# Designing a minibinder for an actinomycete protein

The target is a nuclear transport factor 2 family protein from Actinomycetes.

Target sequence: MTAIDAWKAAGAAGDVASAVAALAADAELISPLTAQFTFRGRGEISQLLEAVFEVVSDYRYERDLRGDREAFLTVRAQVRGVELHEVQHLELDQDGAISRITMAGRPLPALTALTRALGPALSRRQGNPAVARKLTLAGAFLDAVARTGDARYVPLAGPPRSP

Starting binder sequence: SKRKEMMKGFFSDVIDRFINESPQFGYTDDFKAEMKQLAADWVDKEFYKPQDAIKGLQLLLDTFQKEADKNEKEAEANN

Computed backbone of the complex, before any changes:
Amino acid sequence: MTAIDAWKAAGAAGDVASAVAALAADAELISPLTAQFTFRGRGEISQLLEAVFEVVSDYRYERDLRGDREAFLTVRAQVRGVELHEVQHLELDQDGAISRITMAGRPLPALTALTRALGPALSRRQGNPAVARKLTLAGAFLDAVARTGDARYVPLAGPPRSP
Amino acid sequence: SKRKEMMKGFFSDVIDRFINESPQFGYTDDFKAEMKQLAADWVDKEFYKPQDAIKGLQLLLDTFQKEADKNEKEAEANN
């Protein structure tokens, strides 16, 4: 079983320990939500993945395109009732362990729903409940703005449609 | 004026959605009405160009934060 296969099976099962075991010790995970920081090493990634599987459900891999020491995977999942469609770019080191994971996702309301749910969950796991409370409020507000914009304004920018 | 009415509607919907989905912060119906009036007043007085909208959103977020802090302190004092 390759590290990529192990990673996919762990994600589908919500199994953080197995997912982390597929990683290089110094692996880097690049979030779809921020450029302000990345997650480095198995410890930080383990805390992140525990928070992810707390708030994301029905994780299903669809496409799997592999090259020399890399893969592009697509995933669908649910977060707060919104479907997330994610691309994961995996890069392998010379030992075949996953050394970098870059994630991107769509649509915007799914990303704000993820931000809303994930920030507080991660902060609580890091022992920062005061931060978690502030992120709960700010994340919920951000999500409300994005979903209101999605409902009211995004359809106006779409292609014309007959009734 | 039509731009202002659209912005008031947008803020009102944001307030409704946020409060509806955030019951843990103790916002009352009276406070929701106050927030909608605050948003409407701000739009009338301060919204002149599209980039002003972020100032309005910041005002709303800061106000929600302060009220949530007040509600938490009141709940702790009563327990």

Every structure and binding effect described here is a computed prediction, not a measurement.

## 1. Q65E

The swap Q65E strengthens the modelled interaction, and this mutant becomes the baseline. In the binder's third helix, Glu65 rests against target Leu137 just as Gln65 does, so the contacts do not explain the gain. The added negative charge may suit this arginine-rich site.

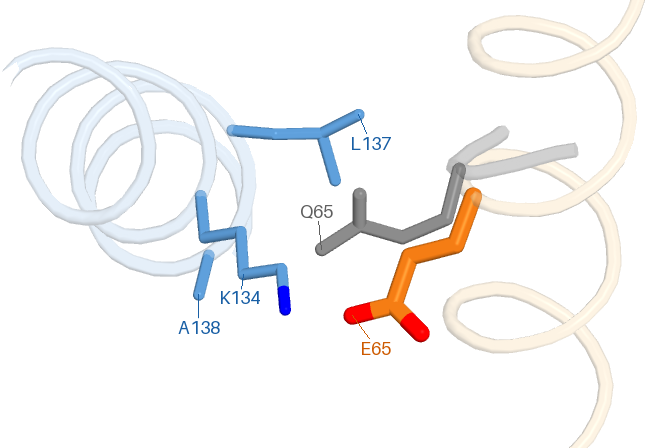
Q65E beside target Lys134, Leu137 and Ala138, with the old side chain gray, the new one orange and target residues blue. In every panel, a dashed line is a polar contact in that particular model; the text follows the consensus of the predictions, so the two can differ.

## 2. R17Y, L57F and L61I

With R17Y, L57F and L61I, predicted affinity is far lower, and the baseline stays. No reliable bound arrangement emerges. In the baseline, first-helix Arg17 lies against target Ala144 and Arg147 and hydrogen-bonds to Thr148, while third-helix Leu57 and Leu61 cover target Phe141. Reshaping either patch could be responsible.

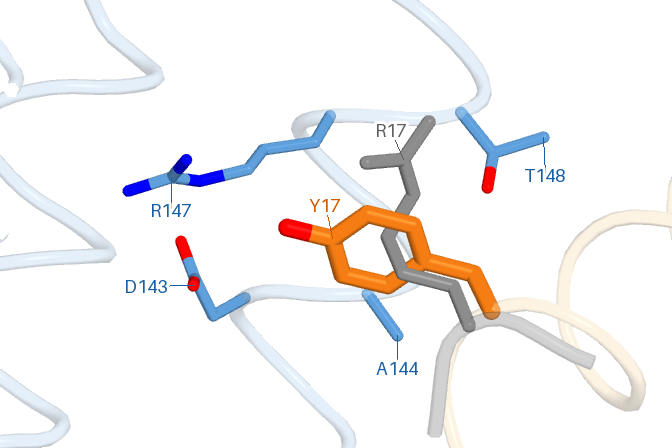
R17Y with target Asp143, Ala144, Arg147 and Thr148.

## 3. F18L and L60A

Combining F18L and L60A weakens the modelled interaction, so neither is kept. First-helix Leu18 reaches the same target residues as Phe18 (Leu137, Ala140 and Phe141), and third-helix Ala60 still meets Phe141. However, binder Val14 loses target Phe141 and binder Leu57 loses target Val145. Despite new contacts elsewhere, the smaller side chains probably fill this hydrophobic patch less completely.

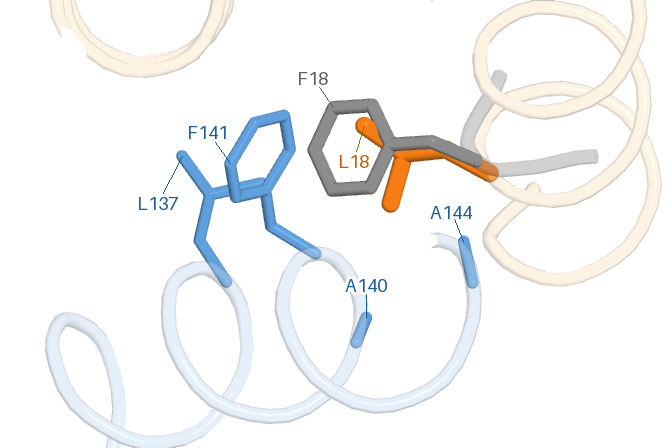
F18L among target Leu137, Ala140, Phe141 and Ala144.

## 4. E21I and F64W

Under E21I and F64W the modelled interface deteriorates sharply, and both are dropped. Glu21, at the end of the binder's first helix, forms salt bridges with target Arg116 and Arg147. Ile21 offers only nonpolar contact with Arg116, Ala140 and Asp143. Binder Trp64 keeps Phe64's contact with target Phe141, but binder Val14 loses its own. Lost charge pairing is a likely cost, and the larger ring may add another.

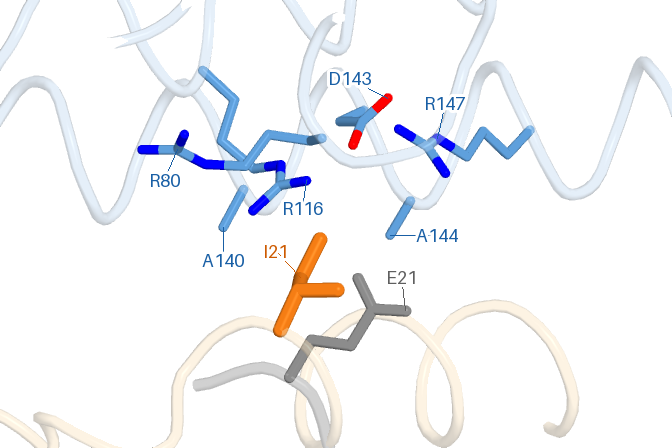
E21I with target Arg80, Arg116, Ala140, Asp143, Ala144 and Arg147.

## 5. Q24N and F25M

The mutant carrying Q24N and F25M has much lower predicted affinity and is set aside. Both positions lie in the loop after the binder's first helix. Gln24 only grazes target Thr136, and Asn24 finds no lasting partner. Phe25 spans target Arg133, Thr136 and Leu137, whereas Met25 reaches only Leu137, suggesting that a broad ring covers this surface better than a flexible chain.

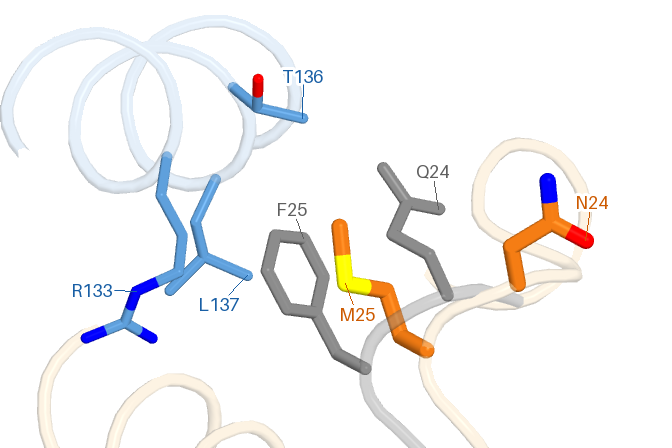
F25M and Q24N near target Arg133, Thr136 and Leu137.

## 6. E21D and S22I

Together, E21D and S22I improve the modelled interface, giving a new baseline. The shorter binder Asp21 gives up the salt bridge to target Arg147, but pairs with Arg80 and Arg116 and settles against Ala140. In the adjoining loop, Ile22 brushes target Arg116, Thr136 and Ala140, where Ser22 brushes only Ala140. A closer-fitting acid may help, though the swaps' contributions cannot be separated.

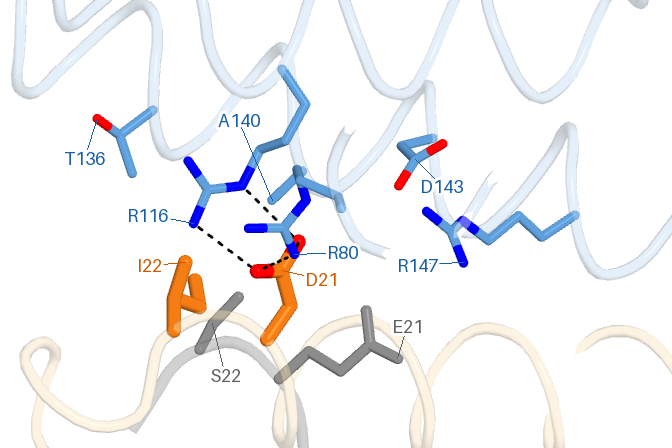
E21D and S22I with target Arg80, Arg116, Thr136, Ala140, Asp143 and Arg147.

## 7. D21E and E72Q

Predicted affinity is lower with D21E and E72Q, so the baseline holds. Binder Glu21 regains target Arg147 but no longer nestles against Arg116 and Ala140. In the third helix, Gln72 replaces Glu72's salt bridge to target Arg133 with a hydrogen bond and packing. The extra salt bridge at position 21 does not rescue this pair, perhaps because fit matters as well as charge.

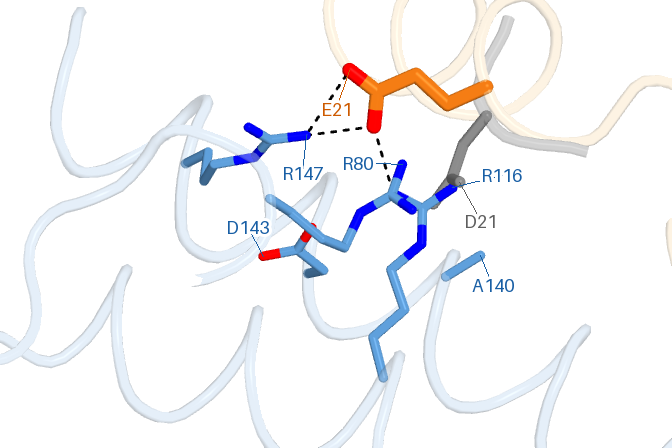
D21E with target Arg80, Arg116, Ala140, Asp143 and Arg147.

## 8. D13S and F25L

D13S with F25L makes the modelled interaction much weaker, and neither carries forward. First-helix Ser13 can only hydrogen-bond to target Arg152, where Asp13 forms a salt bridge. Binder Leu25, like methionine earlier, keeps target Leu137 but loses Arg133 and Thr136. This again points to a role for the ring, although the lost charge may also count.

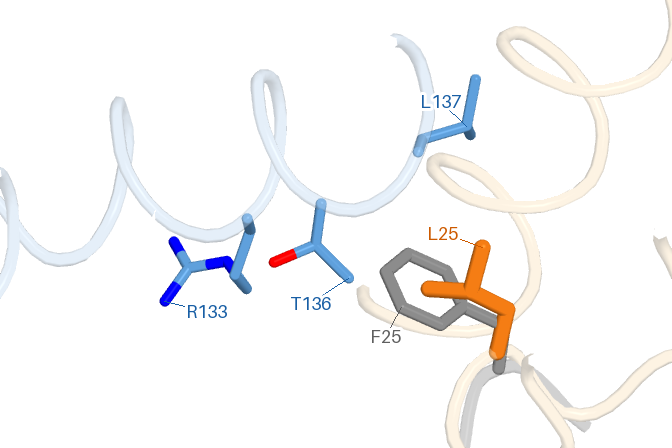
F25L beside target Arg133, Thr136 and Leu137.

## 9. F10Y, F18A and L60M

The modelled interface deteriorates with F10Y, F18A and L60M, leaving the baseline unchanged. The hydroxyl of first-helix Tyr10 allows a hydrogen bond to the backbone of target Val145, though Phe10's contact with Arg152 disappears. Binder Met60 stays on target Phe141. Binder Ala18, however, loses target Leu137 and scarcely reaches Ala140 and Phe141. The space left by Phe18 plausibly outweighs any gain.

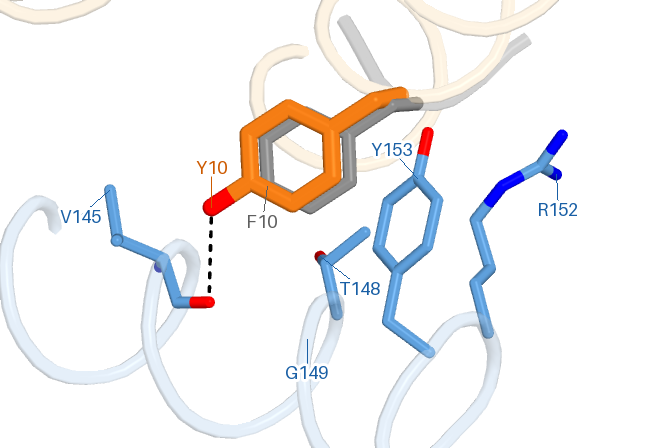
F10Y with target Val145, Thr148, Gly149, Arg152 and Tyr153.

## 10. S12D, R17E and E72A

After S12D, R17E and E72A, predicted affinity is far lower, and the mutant is discarded. First-helix position 12 has no stable target contact as either residue. Binder Glu17 turns Arg17's like-charged neighbor, target Arg147, into a salt-bridge partner, but loses the hydrogen bond to Thr148. Binder Ala72 hardly reaches target Arg133. Those losses appear to cost more than the new charge pair returns.

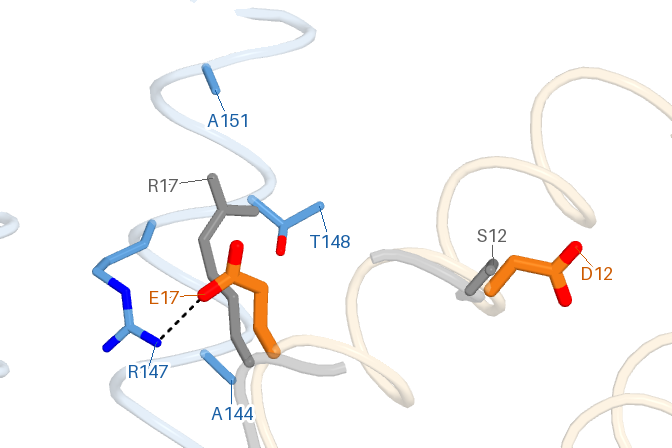
R17E and S12D with target Ala144, Arg147, Thr148 and Ala151.

## 11. F10Y, N20D and E72W

With F10Y, N20D and E72W, the modelled interaction gets stronger, and all three join the baseline. Binder Tyr10 again hydrogen-bonds to the backbone of target Val145, this time retaining Thr148, Arg152 and Tyr153. Binder Trp72 trades the salt bridge with target Arg133 for packing, which may suit it because aromatic rings interact well with arginine. First-helix Asp20, like Asn20, has no lasting target contact. No single swap can claim the gain.

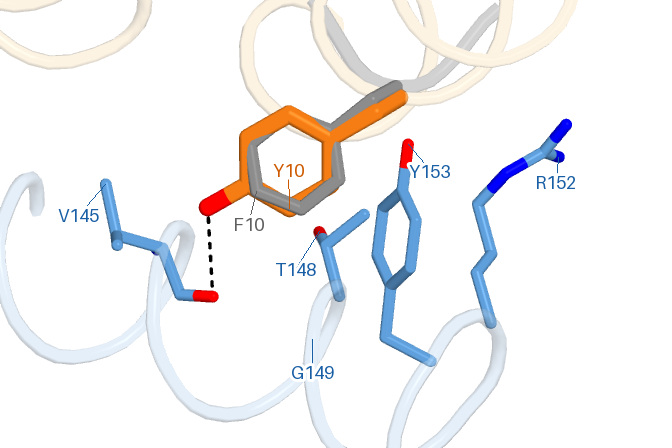
F10Y against target Val145, Thr148, Gly149, Arg152 and Tyr153.

## 12. I22Q and E65D

I22Q plus E65D greatly weakens the modelled interaction, so the baseline remains. Binder Gln22 lies against target Ala140 instead of lightly touching Arg116, Thr136 and Ala140. Binder Asp65 leaves target Leu137 for a salt bridge with Lys134, which binder Asp69 also gains. Aspartate may be too short to cover Leu137 as glutamate and glutamine do, but the contacts hardly account for so large a drop.

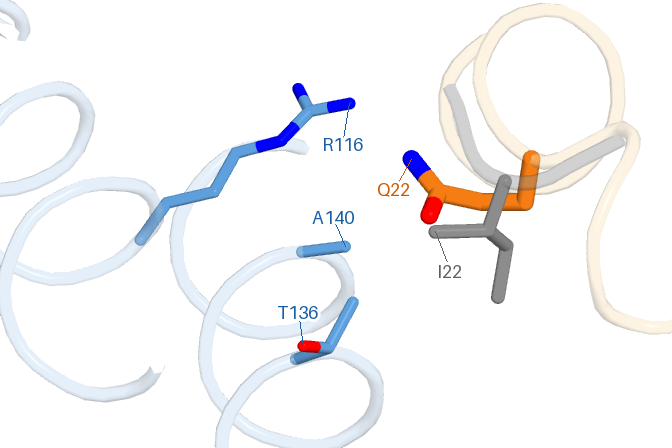
I22Q near target Arg116, Thr136 and Ala140.

## 13. G9W

G9W alone gives much lower predicted affinity and is not adopted. First-helix Gly9 just skims target Arg152, while Trp9 presses against it. That added contact does not explain the loss. One possibility is that the bulky ring crowds an arginine already engaged by binder Tyr10 and Asp13.

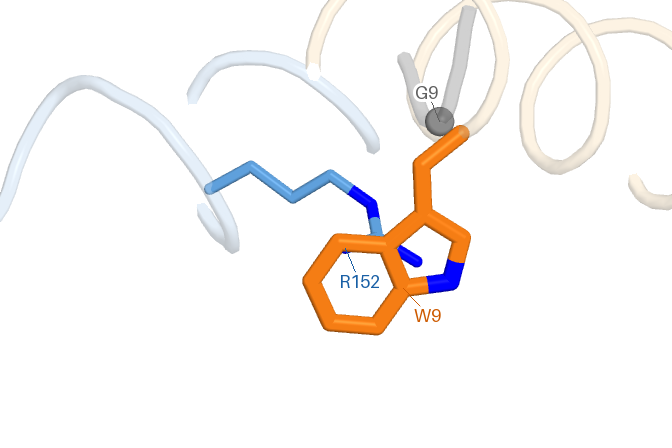
G9W beside target Arg152.

## 14. R17E and L60K

For R17E with L60K, the modelled interface deteriorates severely, and the baseline stands. The complex has no dependable predicted arrangement, so new contacts cannot be read. The swaps remove binder Arg17, which hydrogen-bonds to target Thr148, and put a charge where binder Leu60 meets target Phe141. Burying lysine in a hydrophobic patch is probably costly.

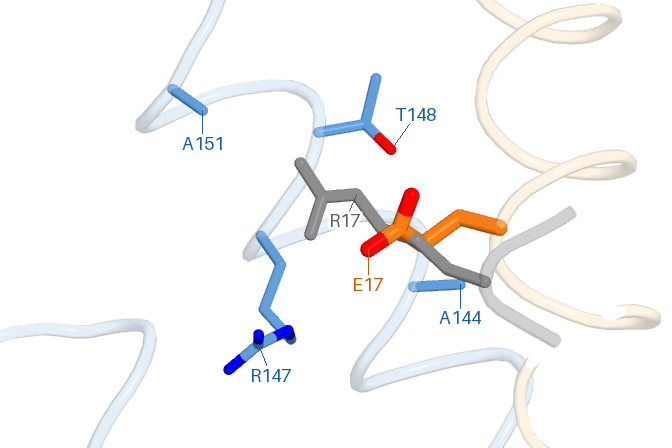
R17E with target Ala144, Arg147, Thr148 and Ala151.

## 15. Y27K

The single swap Y27K leaves predicted affinity far lower and is rejected. The mutant cannot be placed on the target with confidence, although Tyr27, in a binder loop, makes only slight contact with target Leu137. Its ring may support the binder's own fold, or a new positive charge may be unwelcome near this basic surface.

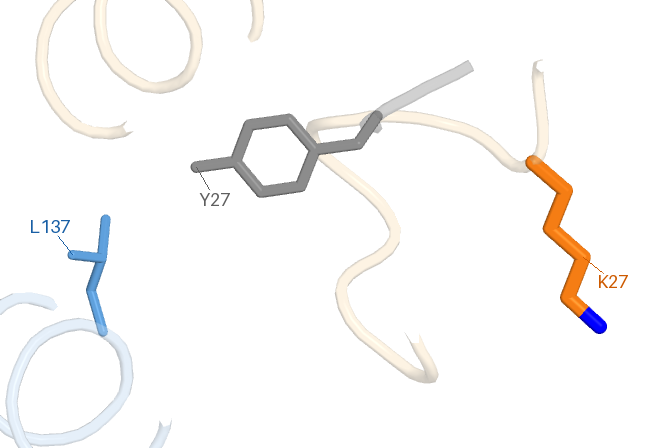
Y27K laid onto the baseline's pose, near target Leu137.

## The final design

The best design is mutant 11, carrying F10Y, N20D, E21D, S22I, Q65E and E72W. Its modelled interface is confidently placed, and its predicted affinity is far higher than the starting binder's.

Final binder sequence: SKRKEMMKGYFSDVIDRFIDDIPQFGYTDDFKAEMKQLAADWVDKEFYKPQDAIKGLQLLLDTFEKEADKNWKEAEANN

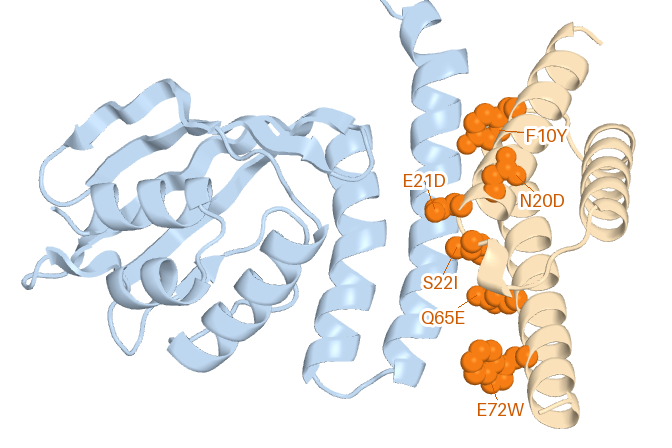
The whole final complex, with the target pale blue, the binder pale orange and side chains that differ from the start as orange spheres.

## What this target wants

The predictions favor a well-filled hydrophobic center. Binder Phe18, Leu57, Leu60, Leu61 and Phe64 surround target Phe141, with binder Val14 alongside on target Ala144 and Val145. Binder Phe25 and Glu65 cover target Leu137.

Around that center, they favor acids and rings facing the target's arginines. Binder Asp21 pairs with Arg80 and Arg116, Asp13 with Arg152, and Asp69 with Arg133, while Tyr10 and Trp72 lie against Arg152 and Arg133, respectively. Binder Arg17, with its hydrogen bond to target Thr148, appears worth keeping despite the positive charge nearby.

The clearest things to avoid are tryptophan at binder position 9 and lysine at 27, each tested alone. Combined swaps also argue against shrinking or charging the hydrophobic center, removing the ring at 25, or losing the acids at 13 and 21. A new salt bridge does not by itself guarantee higher predicted affinity, especially when existing contacts are given up.